Single and paired changes in a minibinder against a Xylariales fibronectin type-III domain-containing protein

Target, a fibronectin type-III domain-containing protein from Xylariales (possibly one domain of it): MKAAASTGSLYVWQATDFSFGCGSAACGIGFNVTAPAGYIAPSSSTSTSNPTTSPAPAFDVQCGVQYGVSAPWTDCTPNGAPEGGYETSSDSKVQVRWDAGNGTAPPYRVRVSHTWYDGAAGARWNATGEGSSAGAADFEVRGTRLVGEVT

Starting minibinder: SDFAKAADLIFDILQDAKQNGLMNRSLQKVLIQILAALTQIQAGLSSSSAFVEEAKELIERLEKVADQYPEGSEIREKLEALIELLKKIRAEQQ

Predicted structure:
């Protein structure tokens, strides 16, 4: 069975400090997720002379999301930003979803997306990864998709 | 119960902070960690002594976060109410 030999992931992001809890009306999860600068460098096949793309910027964010928010992405908060000064910039934004298939029981499955503007390429890139925790504080978010839109 | 009140106040603060542009990483992180600690003790997944030690540290961090907000502001008042409730819960677990 050859398909299992593929490592598959486009990139890997590190998630840490996972927590889960509930109140009377809601449940929530939280975790940090980080990636180094250049965890992926989107490339155009048309860049046959000089590079026209830039590596993905680093991120280090705190994500928090409540159960039942199945459709919309929730913005994560950058850890290195001055207090109150960072919403994610138009140049780089990280968002989270909780993919809660059977209520609030583990495993806690998440998707994380990183959208950034690449001025060299004139493109907005969106990188998406998936991960889960059964309750472990640390886990990996594995890159599944990178798409771009020329702006 | 006081556990439920604390958890519900945490969610109220999280929503208030998001709606009013007052969220920051320290607030979000400490509130979710407190919620997790409350959930674990209620589920029997941690002992009273483990909770008491963890809550001490979490309350101290929450106090530092609350200091970032102006005295008399609604969010500061809610954070101070949460701190008082957590101290009560912690004392009841000793």
């Amino acid at each position: 069975m050859k398909a299992a030999a593929s490592t598959g992931s486009l990139y890997v992001w590190q998630a840490t400090d996972f927590s889960f809890g509930c109140g009377s009306a809601a449940c929530g999860i939280g975790f940090n997720v980080t990636a180094p600068a250049g965890y992926i460098a989107p490339s155009s096949s048309t860049s046959t002379s000089n590079p026209t793309t830039s590596p993905a910027p680093a991120f280090d964010v705190q994500c928090g999301v409540q159960y039942g928010v199945s459709a919309p992405w929730t913005d994560c908060t950058p850890n290195g930003a001055p207090e109150g000064g960072y919403e994610t910039s138009s140049d780089s934004k990280v968002q989270v979803r909780w993919d809660a298939g059977n209520g609030t029981a583990p495993p806690y499955r998440v998707r994380v997306s990183h959208t950034w503007y690449d001025g060299a390429a004139g493109a907005r890139w969106n990188a998406t990864g998936e991960g889960s925790s059964a309750g472990a504080a640390d886990f990996e978010v594995r890159g599944t998709r990178l798409v771009g839109e020329v702006t | 119960s006081d556990f439920a009140k604390a958890a519900d106040l945490i969610f109220d603060i999280l929503q208030d902070a998001k709606q009013n542009g007052l969220m920051n990483r320290s607030l979000q992180k400490v509130l979710i960690q407190i919620l997790a600690a409350l959930t674990q003790i209620q589920a029997g997944l941690s002992s009273s002594s483990a909770f008491v030690e963890e809550a001490k540290e979490l309350i101290e961090r929450l106090e530092k976060v609350a200091d970032q907000y102006p005295e008399g502001s609604e969010i500061r008042e809610k954070l101070e109410a949460l701190i008082e409730l957590l101290k009560k819960i912690r004392a009841e677990q000793q």

All structures are computed, as is each verdict on whether a change strengthens, weakens or maintains binding; nothing was measured.

1. Arg25→Asn + Ser26→Asn. In the binder's second helix, Arg25 rests against target loop residue Asn79, while Ser26 has no steady contact. The pair is predicted to be tolerated, and the starting design remains the running best. Asn25 hydrogen-bonds to Asn79 and meets the target's Gln62 and Thr77, without net benefit; Asn26 stays off the interface.

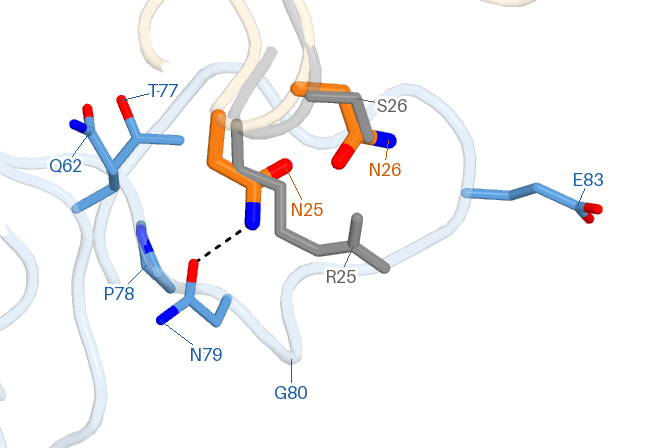
Arg25→Asn + Ser26→Asn near target Gln62, Thr77 and Asn79, with old side chains gray, new ones orange and target residues blue. Each close-up shows one of several predicted models, with close polar atoms joined by dashes; the text follows the consensus of the predictions, so the two can differ.

2. Arg25→Glu. This change reverses the charge of the binder residue lying against target Asn79. The mutant scores below the running best and cannot be placed reliably on the target. A carboxylate may be unwelcome here, since the target's acidic Glu83 is nearby.

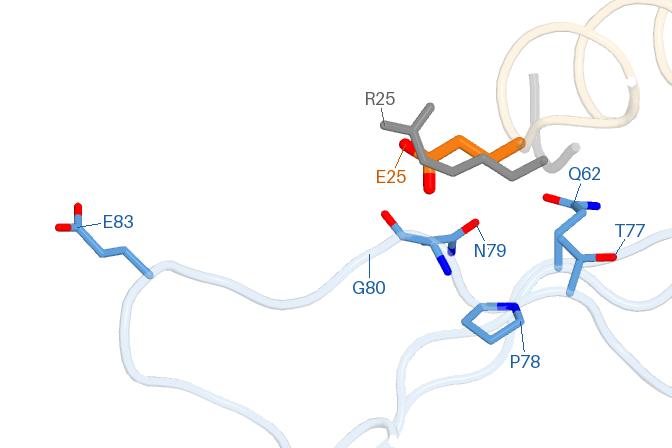
Arg25→Glu with target Gln62, Thr77, Asn79 and Glu83.

3. Met23→Phe. Met23, in the loop between the binder's first two helices, only grazes target Thr77. The predicted effect is negative. No dependable binding mode emerges, and so marginal a contact does not explain why; a rigid ring may fit the binder's loop less well than flexible methionine.

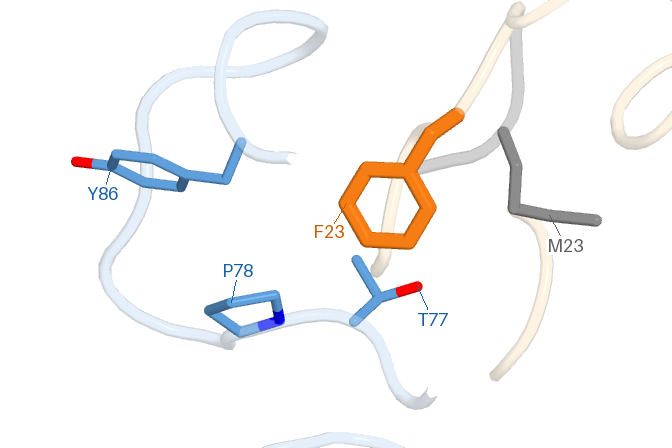
Met23→Phe, overlaid on the earlier design's pose, with target Thr77, Pro78 and Tyr86.

4. Ala36→Tyr. Ala36, on the binder's second helix, skims the target strand at Ser19, Phe20 and Gly21. Tyrosine is predicted to be damaging, and the arrangement of the complex becomes uncertain. The helix probably lies too close to this strand to admit a phenol ring.

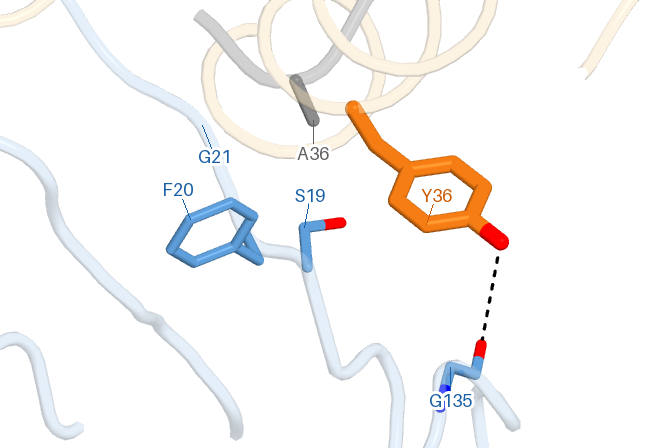
Ala36→Tyr with target Ser19, Phe20 and Gly21.

5. Asp8→Ile + Met23→Pro. Asp8, in the binder's first helix, hydrogen-bonds to both the side chain and backbone of target Ser24; binder Met23 brushes target Thr77. This mutant scores below the running best, with no well-defined docking. Isoleucine cannot supply those hydrogen bonds and proline restricts the loop backbone, so either could be responsible.

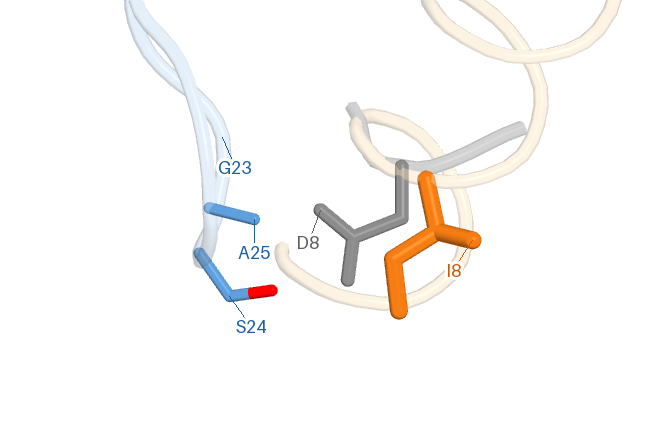
Asp8→Ile, overlaid on the earlier design's pose, with target Gly23, Ser24 and Ala25.

6. Ala4→Leu + Gln28→Glu. Ala4, early in the binder's first helix, makes no lasting contact, and Gln28, in the second, leans on target Gln62. The pair is predicted to be advantageous and becomes the running best. Leu4 reaches target Gly23, while Glu28 keeps Gln62 and hydrogen-bonds to target Thr77. Binder Asp8 also settles against target Ser24, and binder Phe11 against target Cys22 and Gly23. Better coverage of this target loop may contribute, but neither change is tested alone.

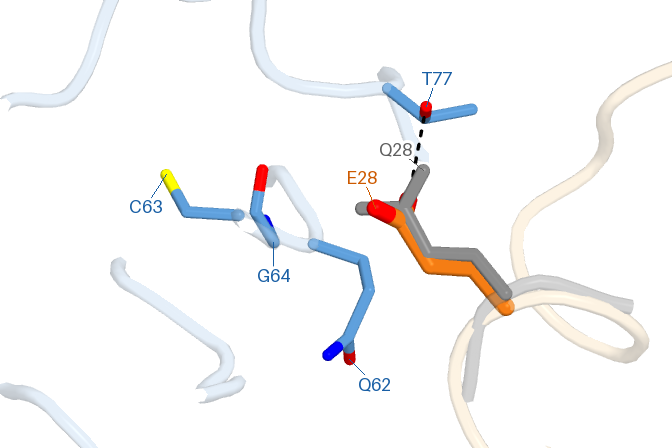
Gln28→Glu with target Gln62, Cys63, Gly64 and Thr77.

7. Ala7→Ile + Lys29→Ile. Ala7, in the binder's first helix, lightly contacts target Cys22 and Gly23; Lys29, in the second, forms a salt bridge with target Asp17. The predicted effect is strongly negative, and the binder's placement is unresolved. Crowding at position 7 and loss of the charge pair are both possible causes, which this mutant cannot separate.

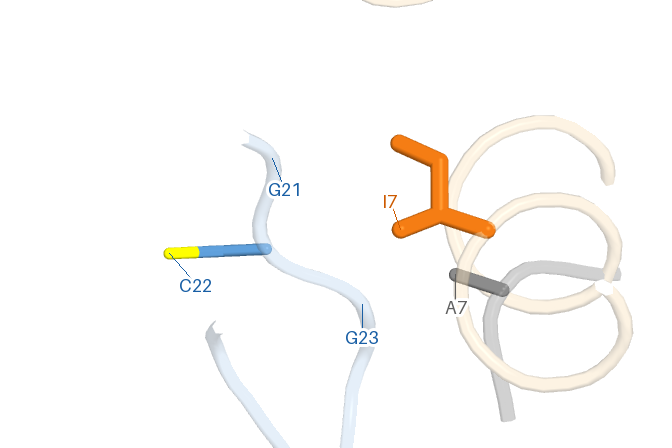
Ala7→Ile with target Gly21, Cys22 and Gly23.

8. Lys18→Tyr. From the binder's first helix, Lys18 donates a hydrogen bond to the backbone of target Gly64. The mutant scores far below the running best. Tyr18 merely grazes Gly64, binder Ile32 loses target Ser19 and Ile29, and binder Lys29 loosens against target Asp17. The ring apparently cannot replace lysine's flexible, amine-tipped chain and may shift the neighboring helix.

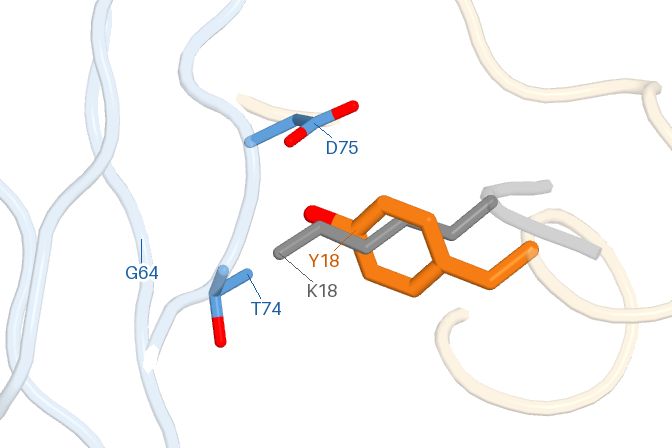
Lys18→Tyr with target Gly64, Thr74 and Asp75.

9. Arg25→Leu. In the running best, binder Arg25 contacts target Gln62 and Asn79 and hydrogen-bonds to the latter. Leucine is predicted to be damaging. It retains only a nonpolar contact with Asn79, while binder Lys29 parts from target Asp17 and binder Phe11 from target Gly23. This polar patch seems to need a hydrogen-bonding partner.

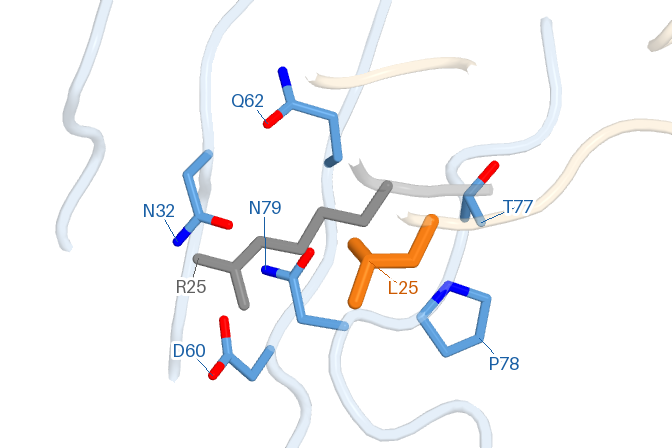
Arg25→Leu with target Gln62, Thr77 and Asn79.

10. Ala7→Val. The methyl group of binder Ala7 sits at the edge of contact with target Cys22 and Gly23. Valine is predicted to be severely damaging and yields no trustworthy complex. There is probably no room for a β-branched side chain, which also favors helix less than alanine. The same problem could account for mutant 7 without involving Lys29.

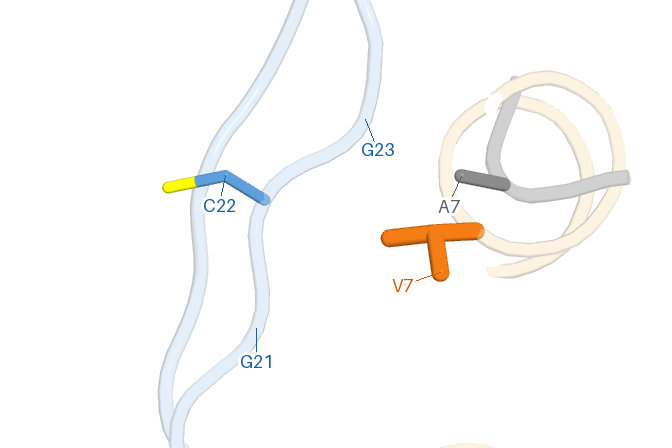
Ala7→Val with target Gly21, Cys22 and Gly23.

11. Arg25→Ser. The side chain replaced is again the binder arginine that lies along target Gln62 and hydrogen-bonds to target Asn79. This mutant scores far above the running best and takes its place. Ser25 preserves both interactions and adds target Thr77. A small, neutral hydroxyl may let the helix sit snugly while still satisfying Asn79. Asparagine made similar contacts without benefit in mutant 1, though in a different background, so contacts alone do not explain the large gain.

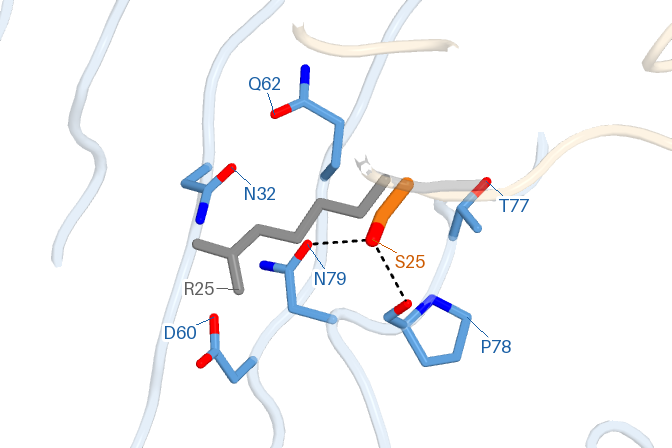
Arg25→Ser with target Gln62, Thr77 and Asn79.

12. Ile32→Phe. Ile32, midway along the binder's second helix, lies on target Ser19, Ile29 and Gly30. The predicted effect is positive, and phenylalanine is carried forward. Its ring gives up Ser19 but covers target Gly28, Ile29, Gly30 and Gly64, although binder Leu35 loses target Cys22. Having no side chains, these glycines leave a flat stretch of sheet that probably suits an aromatic face.

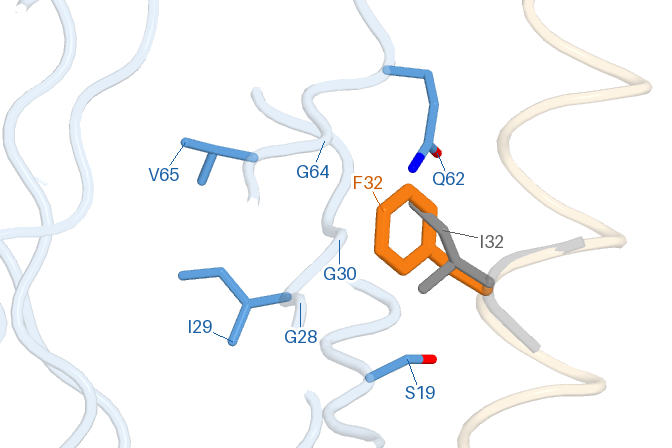
Ile32→Phe with target Ser19, Gly28, Ile29, Gly30 and Gly64.

13. Gln33→Lys. Gln33, on the binder's second helix, has only glancing contact with target Asp17 and Ser19. The predicted effect is neutral, and the change is not kept. Lys33 forms a salt bridge with Asp17, but binder Lys29 gives up its own and hydrogen-bonds to target Asn79. One charge pair seems simply to replace another.

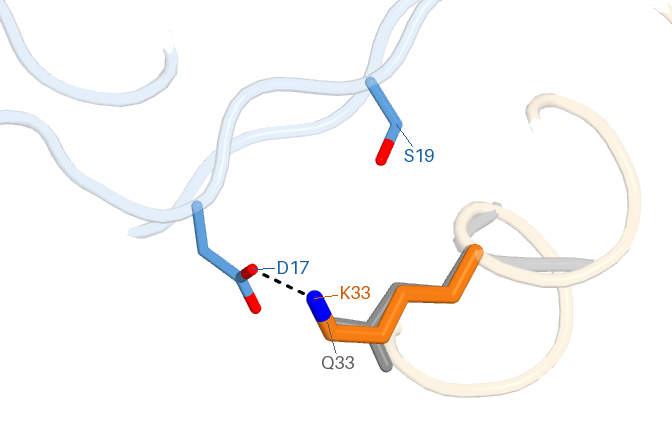
Gln33→Lys with target Asp17 and Ser19.

14. Glu28→Ala + Gln33→Lys. Binder Glu28 rests on target Gln62 and hydrogen-bonds to target Thr77 and the Gly64 backbone; binder Gln33 brushes target Asp17 and Ser19. The mutant scores level with the running best, which stands. Ala28 hardly reaches Gln62, binder Ser25 loses Thr77, and Lys33 again takes Asp17 from Lys29. As Gln33→Lys alone is neutral, the glutamate's hydrogen bonds appear dispensable.

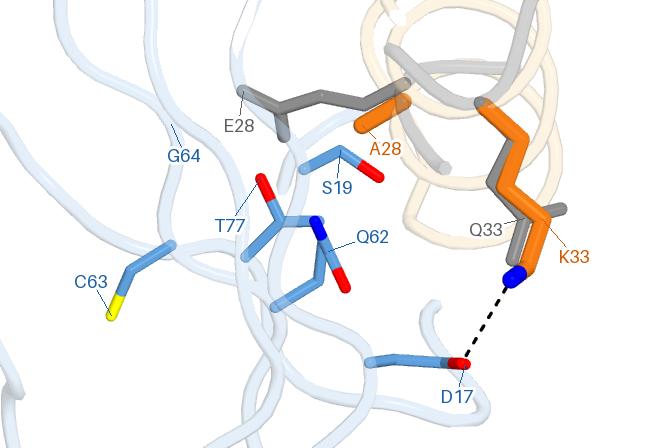
Glu28→Ala + Gln33→Lys with target Asp17, Ser19, Gln62, Gly64 and Thr77.

15. Glu28→Leu. Here a hydrocarbon side chain replaces the binder carboxylate that bonds to target Gly64 and Thr77. Leucine is predicted to be tolerated, leaving the running best unchanged. It lies along target Gln62, Cys63 and Gly64. Together with the alanine result, this suggests a permissive position whose polar bonds barely repay the cost of shedding water.

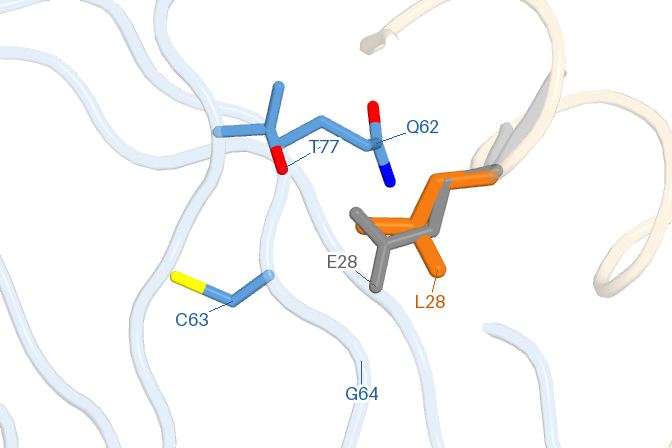
Glu28→Leu with target Gln62, Cys63, Gly64 and Thr77.

16. Asn24→Met + Gln33→Ser. Binder loop residue Asn24 skims target Thr77, and binder Gln33 does the same at target Asp17 and Ser19. Predicted binding is about the same, and neither change is retained. Both new residues remain peripheral. Binder Lys29 trades its Asp17 salt bridge for a hydrogen bond to target Asn79, and binder Gln15 gains one to target Gln66. The salt bridge therefore looks replaceable.

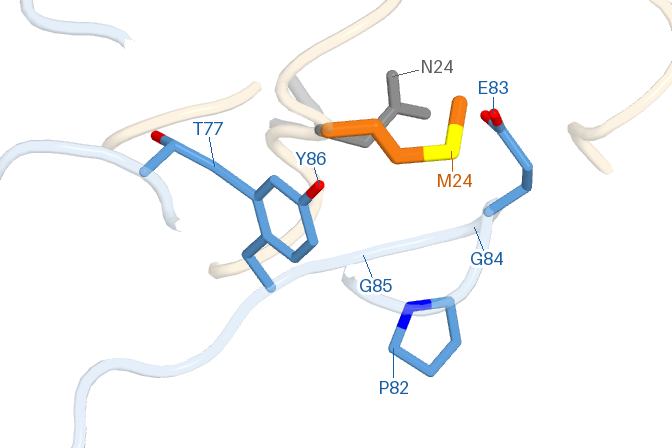
Asn24→Met with target Thr77, Glu83 and Tyr86.

17. Phe3→Gln + Asp16→Ser. Both residues belong to the binder's first helix, and neither consistently touches the target. The mutant scores on a par with the running best and is set aside. Gln3 and Ser16 also make no steady contact, which probably explains the lack of effect.

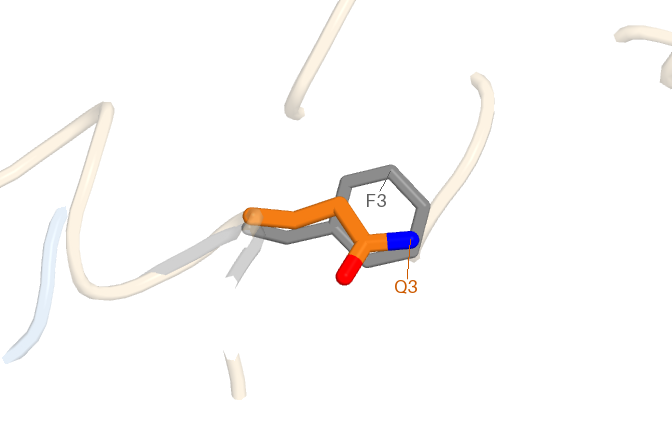
Phe3→Gln, with no target residue near enough to be drawn.

18. Ala36→Ile. Binder Ala36 now sits against target Ser19. The predicted effect is negative. Ile36 keeps that contact, but binder Phe32 loses target Gly28 and binder Lys29 loses target Asp17. New contacts of binder Asp8, Lys18 and Lys29 with target Gly23, Thr74 and Asn79, respectively, do not compensate. As with tyrosine, extra bulk probably displaces the helix from the strand.

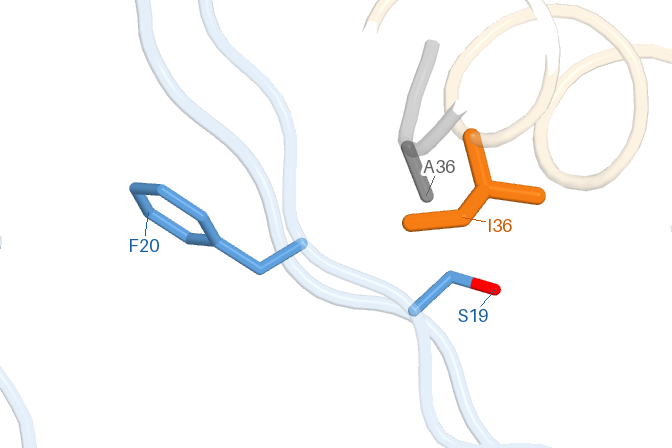
Ala36→Ile with target Ser19 and Phe20.

The overall best is mutant 12, carrying Ala4→Leu + Arg25→Ser + Gln28→Glu + Ile32→Phe. It scores far above the starting design, and its interface is predicted with confidence.

Final minibinder: SDFLKAADLIFDILQDAKQNGLMNSSLEKVLFQILAALTQIQAGLSSSSAFVEEAKELIERLEKVADQYPEGSEIREKLEALIELLKKIRAEQQ

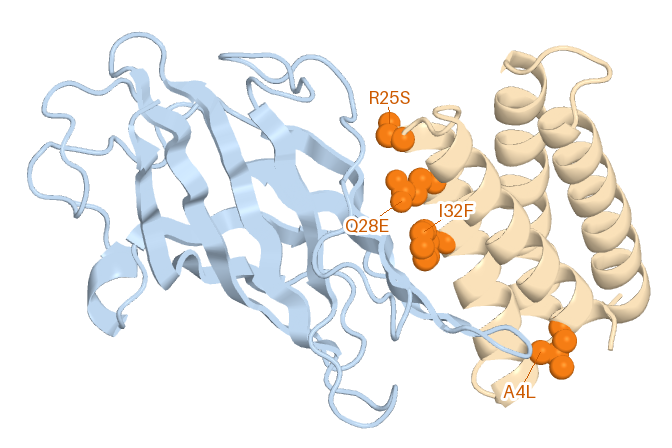
The whole final complex, with the target pale blue, the binder pale orange and side chains that differ from the start as orange spheres.

The predictions favor two binder helices lying close against the target's glycine-rich sheet. Aromatic residues cover it: binder Phe32 over target Gly28 to Gly30 and Gly64, and binder Phe11 over target Cys22, Gly23, Ala26 to Gly28 and Gln66. Binder Leu4 meets target Gly23, and binder Leu35 and Thr39 meet target Gly21, with Thr39 bonding to the target's Cys22 backbone, though these residues and Phe11 were not tested individually.

Around this center, the predictions favor a small, neutral hydrogen-bonding residue at binder position 25, best serine, facing target Asn79. They also favor keeping binder Lys18, which in the final model bonds to the target's Asp75 backbone, and, less certainly, binder Asp8 at target Ser24. Binder positions 28 and 33 accept varied side chains, and a further lysine near target Asp17 adds nothing. Disfavored choices in the binder are bulkier replacements for Ala7 and Ala36, glutamate or leucine at 25, tyrosine at 18 and phenylalanine at 23.